# Side-chain swaps in a minibinder against a tetratricopeptide repeat protein

The target was a tetratricopeptide repeat protein from Candidatus Cloacimonadota.

Target sequence: MKKIIVCGMLICATFTMLHAQHSESNPFQDYNADQNATTFENAFKHYSAQLAENEDEDNARLMLSYLYLVELERMLEQFKTRVDSLTPKFQFQYANLLLELRKYDESIEIYDILNTNYPNWSCPWRHKGEAYFKSDDLVHAETALQKSIVARIEHYDAYVMLAEVQEAMGKNDEALATLETGFTYKGKDIEDPDEEVDDLDVQFLYLRLLKANDRQNEFEQQKKKLKKVAPSDERWKEIK

Starting binder sequence: MKEKIKEILELIYEEMKEVREIIESGKIDEEEKFFEKVVLLLAIFIAFSGNIGKSKNPKEEVEKIAKKLYKKLSR

Here is the predicted structure of the unmutated complex.
Amino acid sequence: MKKIIVCGMLICATFTMLHAQHSESNPFQDYNADQNATTFENAFKHYSAQLAENEDEDNARLMLSYLYLVELERMLEQFKTRVDSLTPKFQFQYANLLLELRKYDESIEIYDILNTNYPNWSCPWRHKGEAYFKSDDLVHAETALQKSIVARIEHYDAYVMLAEVQEAMGKNDEALATLETGFTYKGKDIEDPDEEVDDLDVQFLYLRLLKANDRQNEFEQQKKKLKKVAPSDERWKEIK
Amino acid sequence: MKEKIKEILELIYEEMKEVREIIESGKIDEEEKFFEKVVLLLAIFIAFSGNIGKSKNPKEEVEKIAKKLYKKLSR
């Protein structure tokens, strides 16, 4: 769901740009050329009227979605110059928002501030590792996630993500060891009791790592266990 | 159904205006209020992708999404 929402925003923005160039209306082009309150209001009113008149409803929804997302991102960019004066709680929330919007470099800049000022706060290290992982910088992702674990040894989702990064790096023995260590802390992290990690995703990761490490007996035991829980999962097509 | 969509569109417009005013004023005295408005705008965007026009209570659905998103972005 979270990945689909972010992907949908990017796909929608790209499609909307192409469609706007073929459209007979110019209020979106006026906004693109000179982004301000007036051009935003003109474009918003235009597509709101189309939606209200049931004229090209799917296009009007796409254009409105693109329009206000672009305006929000433009306004958030102007906010960036004030980041240093924010409370650490709000700096963290703002960085997480940038990460959700796939603005990885900008999110990392803020996580760096938090890492410097609060090196024993584990969550910013873990989220920075996520930003590096999602931007395909595996070396910096691994480093950040290791620091997350140093800051809080029971930080379960940091172990899971570190194992995923290490798997992507081809470090299958380290990834398996990391994940098994993480299992010893599952449910023991009192600072993050509502974990977001999908347990089924973790169990398939574990299955992959057991196979990659030639742990055949444990692989078969885990496979048997997991088939009882999720017999119809699509990922079974990839498991040999 | 069109009245529910118009209500959501008016909410988008007013929240965008308030976010712009906070940013342009240079006074971010209420950081949590600003963040809540940004989260609400993102929740509305998510709801538009998910058939909010068919919801019996689109404002309540948006608020539900906003609460979940706020929690995610605060951890």
């Amino acid at each position: 769901m979270k990945k689909i929402i972010v992907c949908g925003m990017l796909i929608c923005a790209t499609f909307t740009m192409l469609h706007a160039q073929h459209s007979e209306s110019n209020p979106f082009q006026d906004y693109n050329a000179d982004q301000n309150a007036t051009t935003f209001e003109n474009a918003f009113k235009h597509y709101s009227a189309q939606l209200a008149e049931n004229e090209d409803e799917d296009n009007a929804r796409l254009m409105l979605s693109y329009l206000y997302l672009v305006e929000l991102e433009r306004m958030l960019e102007q906010f960036k110059t004030r980041v240093d004066s924010l409370t650490p709680k709000f700096q963290f929330q703002y960085a997480n928002l940038l990460l959700e919007l796939r603005k990885y470099d900008e999110s990392i800049e803020i996580y760096d501030i938090l890492n410097t000022n609060y090196p024993n706060w584990s969550c910013p290290w873990r989220h920075k590792g996520e930003a590096y992982f999602k931007s395909d910088d595996l070396v910096h992702a691994e480093t950040a996630l290791q620091k997350s674990i140093v800051a809080r040894i029971e930080h379960y989702d940091a172990y899971v993500m570190l194992a995923e990064v290490q798997e992507a790096m081809g470090k299958n023995d380290e990834a398996l060891a990391t994940l098994e260590t993480g299992f010893t802390y599952k449910g023991k992290d009192i600072e993050d009791p509502d974990e977001e990690v999908d347990d089924l995703d973790v169990q398939f990761l574990y299955l992959r790592l057991l196979k990659a490490n030639d742990r055949q007996n444990e692989f078969e035991q885990q496979k048997k266990k997991l088939k009882k829980v999720a017999p119809s999962d699509e990922r079974w097509k990839e498991i040999k | 159904m069109k009245e529910k969509i118009k209500e959501i569109l008016e909410l988008i417009y007013e929240e965008m205006k308030e976010v712009r005013e906070i940013i342009e004023s240079g006074k971010i005295d209420e950081e949590e209020k600003f963040f809540e408005k940004v989260v609400l705008l993102l929740a509305i965007f998510i709801a538009f992708s998910g058939n909010i026009g068919k919801s019996k209570n689109p404002k309540e659905e948006v608020e539900k999404i906003a609460k979940k998103l706020y929690k995610k972005l605060s951890r």

All structures and binding effects described here were predicted by computer, not measured in a laboratory.

## Round 1: L9F and K72W

Binder L9, in helix 1, rested against target F44 and S48, while K72, in helix 3, formed a salt bridge with target E100. Predicted binding weakened sharply with L9F and K72W, so the starting binder remained the working design.

F9 lay against target L51, L64 and Y68 instead, and W72 hydrogen-bonded to E100. A bulky ring may have disturbed helix 1, or the lost charge pair may have mattered; the two swaps could not be separated here.

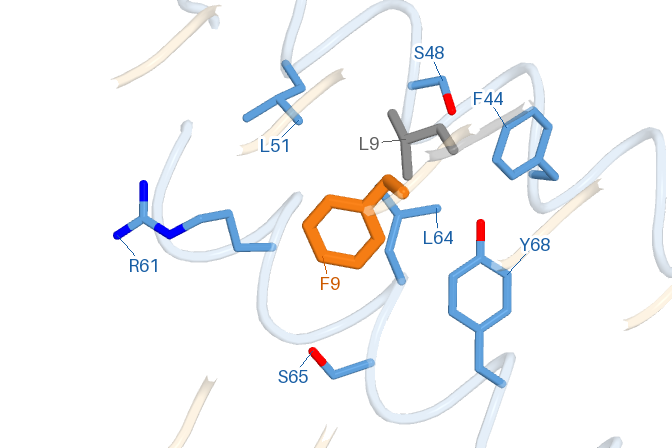
L9F near target F44, S48, L51, L64 and Y68, with the old side chain in gray, the new one in orange and target residues in blue. Each close-up shows one of several predicted models, with close polar atoms joined by dashes; the text follows the consensus of the predictions, so the two can differ.

## Round 2: E18K

Binder E18, in helix 1, had no lasting contact with the target. The predicted effect of E18K was weaker binding, and the swap was dropped.

K18 made no lasting contact either. A few interactions faded elsewhere, but nothing at this position explained the loss.

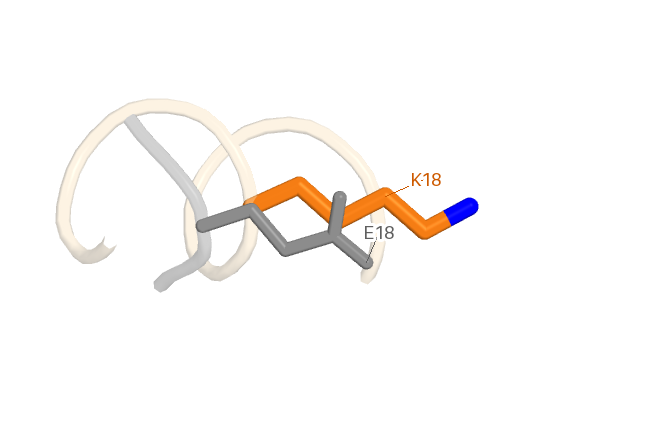
E18K, with no target residue near enough to draw.

## Round 3: L42F

Binder L42, in helix 2, sat against target L72 and L97. Modelled against the target, L42F showed essentially no change in affinity and was not kept.

The ring retained both leucines and reached target L101, while binder V38 lost target L97. This greasy patch apparently accepted either side chain without rewarding the larger.

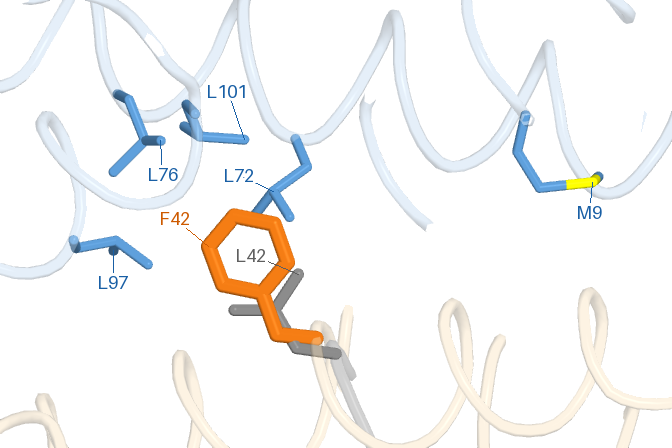
L42F beside target L72, L97 and L101.

## Round 4: M16F

Binder M16, in helix 1, touched target F40, Y68, E71 and M75. With M16F, predicted binding was about level with the working design, which stayed as it was.

F16 added target L72, but binder E31 lost its hydrogen bonds to target T87. Gains and losses may have cancelled.

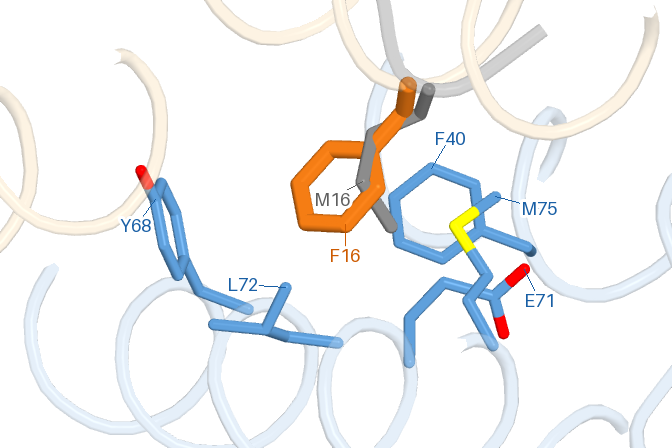
M16F among target F40, Y68, E71, L72 and M75.

## Round 5: F34N

Binder F34, in helix 2, leaned on target L76, F79 and F90. F34N was expected to make binding neither stronger nor weaker, and it was set aside.

The small, polar asparagine only grazed F79. Binder V38 picked up contact with that residue, perhaps compensating for the missing ring in this pose.

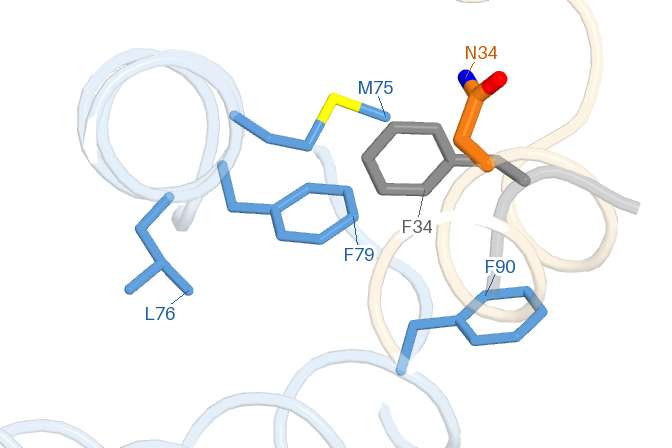
F34N near target M75, L76, F79 and F90.

## Round 6: F35W

Binder F35, in helix 2, lay against target F90 and Q93. The F35W variant showed a loss in computed affinity and was discarded.

Tryptophan also reached target F79, Y94 and L97, yet binder E31 lost its hydrogen bonds to target T87. The larger ring may have crowded this end of the helix. Touching more of the target did not ensure a better prediction.

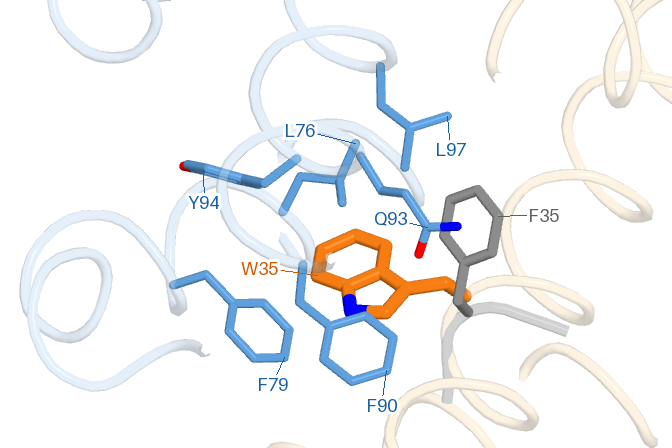
W35 of the F35W swap among target F79, F90, Q93, Y94 and L97.

## Round 7: K27E, F35I and F45K

Binder K27, in a loop, had no steady partner. In helix 2, F35 touched target F90 and Q93, and F45 touched target M9, S65, Y68 and L69. Together, K27E, F35I and F45K improved predicted binding, and this variant became the working design.

E27 made a backbone hydrogen bond with target R82, I35 kept Q93, and K45 kept Y68 and L69. An acid near arginine is electrostatically plausible, and lysine's long carbon stem can still cover hydrophobic groups. No single swap could be credited.

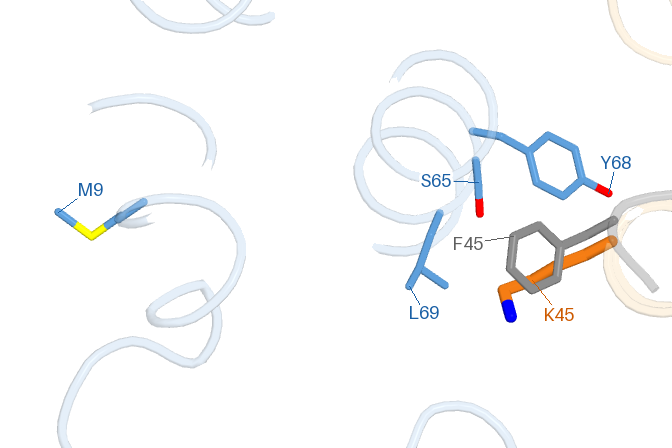
F45K beside target M9, S65, Y68 and L69.

## Round 8: E27D

Binder E27 had its backbone hydrogen bond with target R82. The predicted effect of E27D was to weaken binding, so glutamate stayed.

D27 only brushed R82. Both acids carry the same charge, so aspartate's shorter reach or its different backbone preferences probably mattered.

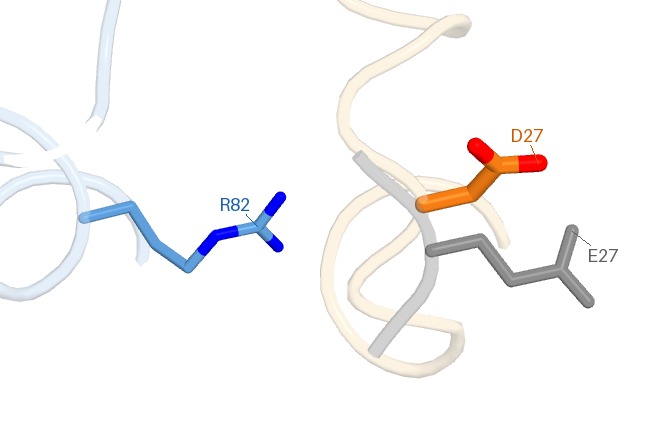
E27D next to target R82.

## Round 9: R20E and I23A

In binder helix 1, R20 touched target A37 and M75 and formed a salt bridge with target E71. Binder I23 rested on target M75, Q78 and F79. The variant with R20E and I23A gained modelled affinity, and both swaps were carried forward.

Neither new residue held a steady contact, and the binder shifted. Binder K2 gained a hydrogen bond to target N54 and a salt bridge with target E57, while binder F34 reached target M75. Giving up the old contacts may have allowed a better overall seating, though neither swap was tested alone.

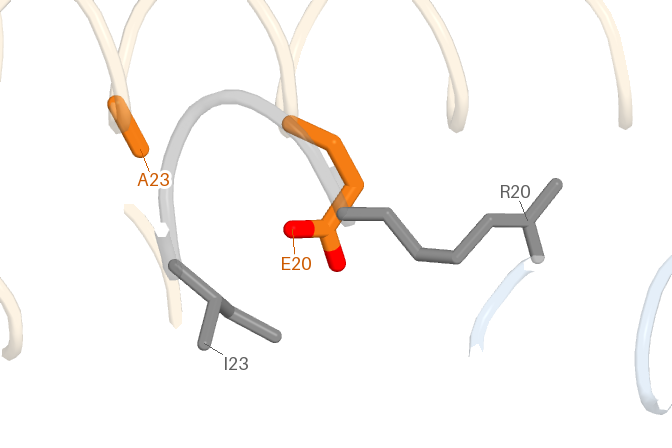
R20E and I23A, with the old binder overlaid on the new pose and no target residue near enough to draw.

## Round 10: L9F

Binder L9 now touched only target F44. With L9F alone, predicted binding fell far below that of the working design, so leucine was retained.

F9 added target L51, L64 and Y68, and the pose moved. As in round 1, the ring reached these residues and the design fared badly, suggesting that it was too bulky for helix 1 to sit well.

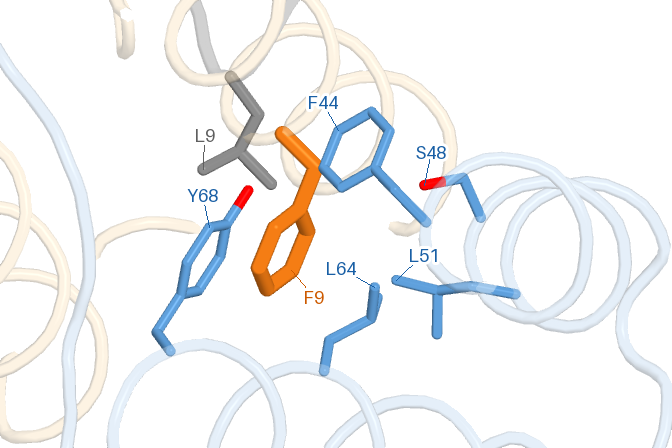
L9F among target F44, S48, L51, L64 and Y68.

## Round 11: R75P

Binder R75, the C-terminal residue, formed a salt bridge with target D192 and a backbone hydrogen bond with target H127. R75P was predicted to make binding much weaker and was rejected.

Proline touched target F92 and W121 but made neither polar link, and distant binder K2 lost target N54 and E57. Uncharged and conformationally restricted, proline probably could not anchor the tail as arginine had.

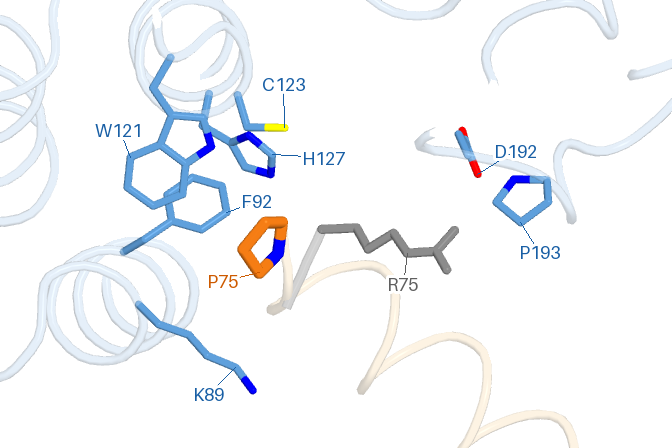
R75P near target F92, W121, H127 and D192.

## Round 12: F48I

Binder F48, in helix 2, contacted target L51, R61 and L64. Modelled against the target, F48I brought a gain in affinity and joined the working design.

I48 lay against target L64 and S65, with a backbone hydrogen bond to R61. Elsewhere, binder Y70 gained a hydrogen bond to target K89. The more compact hydrophobic side chain may have let the helix settle closer.

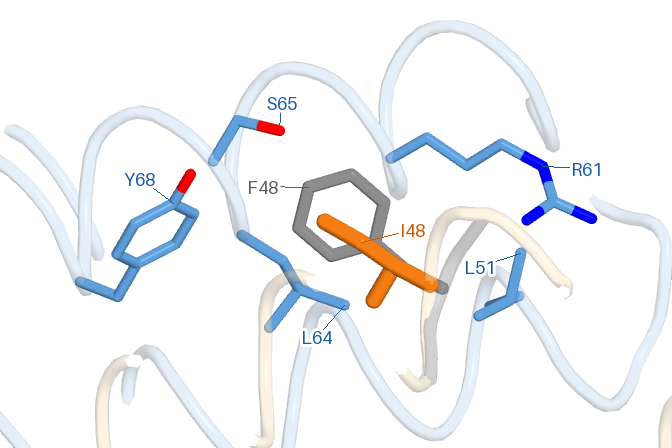
F48I beside target L51, R61, L64 and S65.

## Round 13: F34V

By now, binder F34 was surrounded by target M75, L76, F79, F90, Y94 and L97. F34V weakened predicted binding greatly, and phenylalanine stayed.

Valine reached only F79, and the binder shifted. Asparagine had been tolerated here in round 5, but the ring had since become more deeply embedded. Its importance probably depended on the pose, so the earlier result no longer served as a guide.

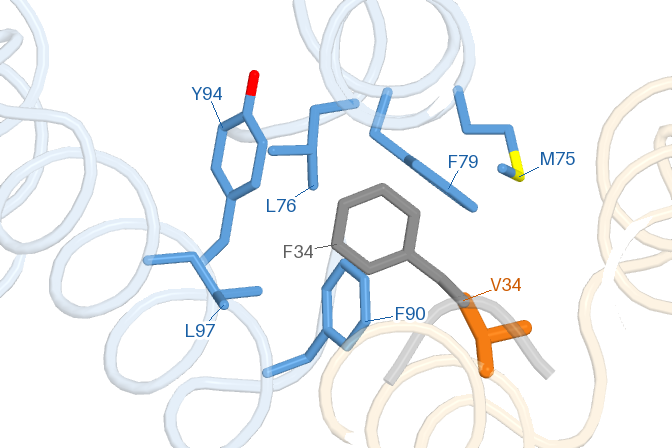
F34V among target M75, L76, F79, F90, Y94 and L97.

## Round 14: K33F

Binder K33, in helix 2, had no stable contact with the target. The computed effect of K33F was stronger binding, and the swap entered the working design.

F33 settled against target M75, as did binder V38. Methionine pairs well with aromatic rings, so the swap plausibly extended the hydrophobic patch around binder F34.

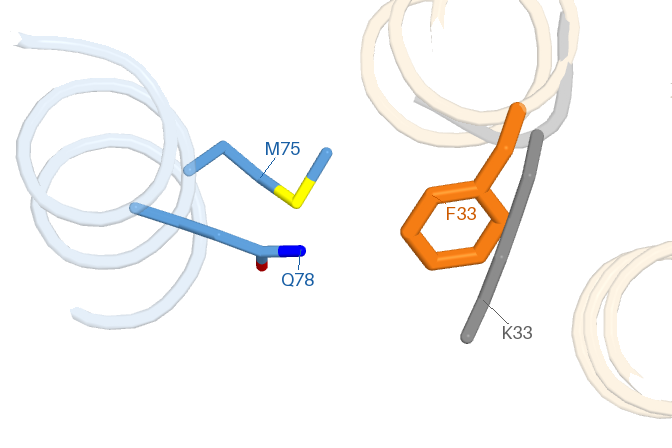
K33F near target M75 and Q78.

## Round 15: E31K and L41A

In binder helix 2, E31 touched target L86, T87 and F90 and hydrogen-bonded to both the side chain and backbone of T87. Binder L41 rested on target Y68, E71 and L72. The variant with E31K and L41A suffered a large loss in predicted affinity and was not kept.

No reliable bound arrangement emerged, so new contacts could not be read. Lysine cannot accept hydrogen bonds as glutamate does, and alanine covers far less surface than leucine. Either or both could have been responsible.

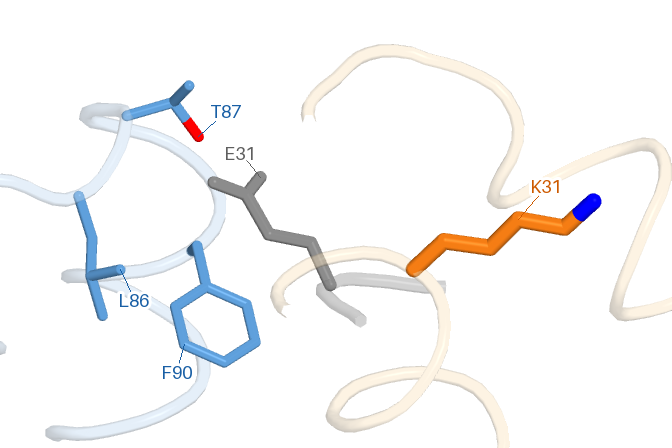
E31K near target L86, T87 and F90.

## The resulting design

The best design came from round 14 and carried R20E, I23A, K27E, K33F, F35I, F45K and F48I. It was predicted to bind far better than the starting binder, with a confidently modelled interface.

Final binder sequence: MKEKIKEILELIYEEMKEVEEIAESGEIDEEEFFIEKVVLLLAIKIAISGNIGKSKNPKEEVEKIAKKLYKKLSR

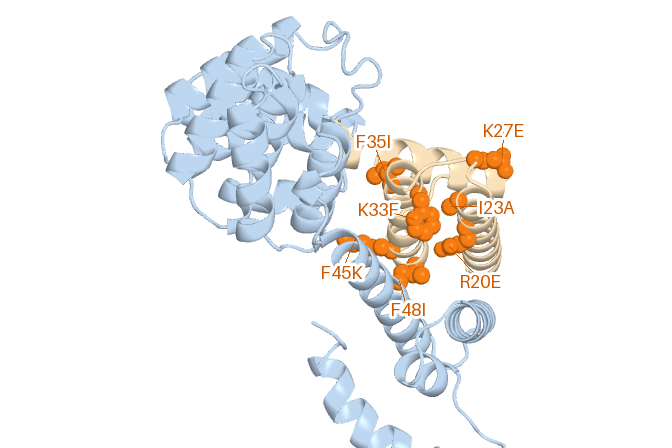
The whole final complex, with the target in pale blue, the binder in pale orange and side chains that differ from the start as orange spheres.

## What this target wants from a binder

The predictions favor a hydrophobic face on binder helix 2. Aromatic rings at 33 and 34, together with V38, cover target M75, and F34 extends to target F79, F90, Y94 and L97. Binder L41 and L42 meet target L72. Moderate size is favored elsewhere: leucine at binder position 9 against target F44 and S48, and isoleucine at 48 against target L64 and S65.

Polar links surround this core in the model. Binder K2 pairs with target N54 and E57, binder Y13 with target E41, binder E30 with target R82, and binder E31 with target T87. Binder K45 and K72 meet target E100, while binder K71 and R75 meet target D192. Most of these links were never tested individually.

In the binder, the predictions argue against phenylalanine at 9, tryptophan at 35, valine at 34 in the final pose, proline at 75, aspartate at 27, lysine at 18, and E31K combined with L41A. Larger rings at 16 and 42 brought no predicted benefit. Overall, they favor side chains that fit the binder's pose over those that simply touch more of the target.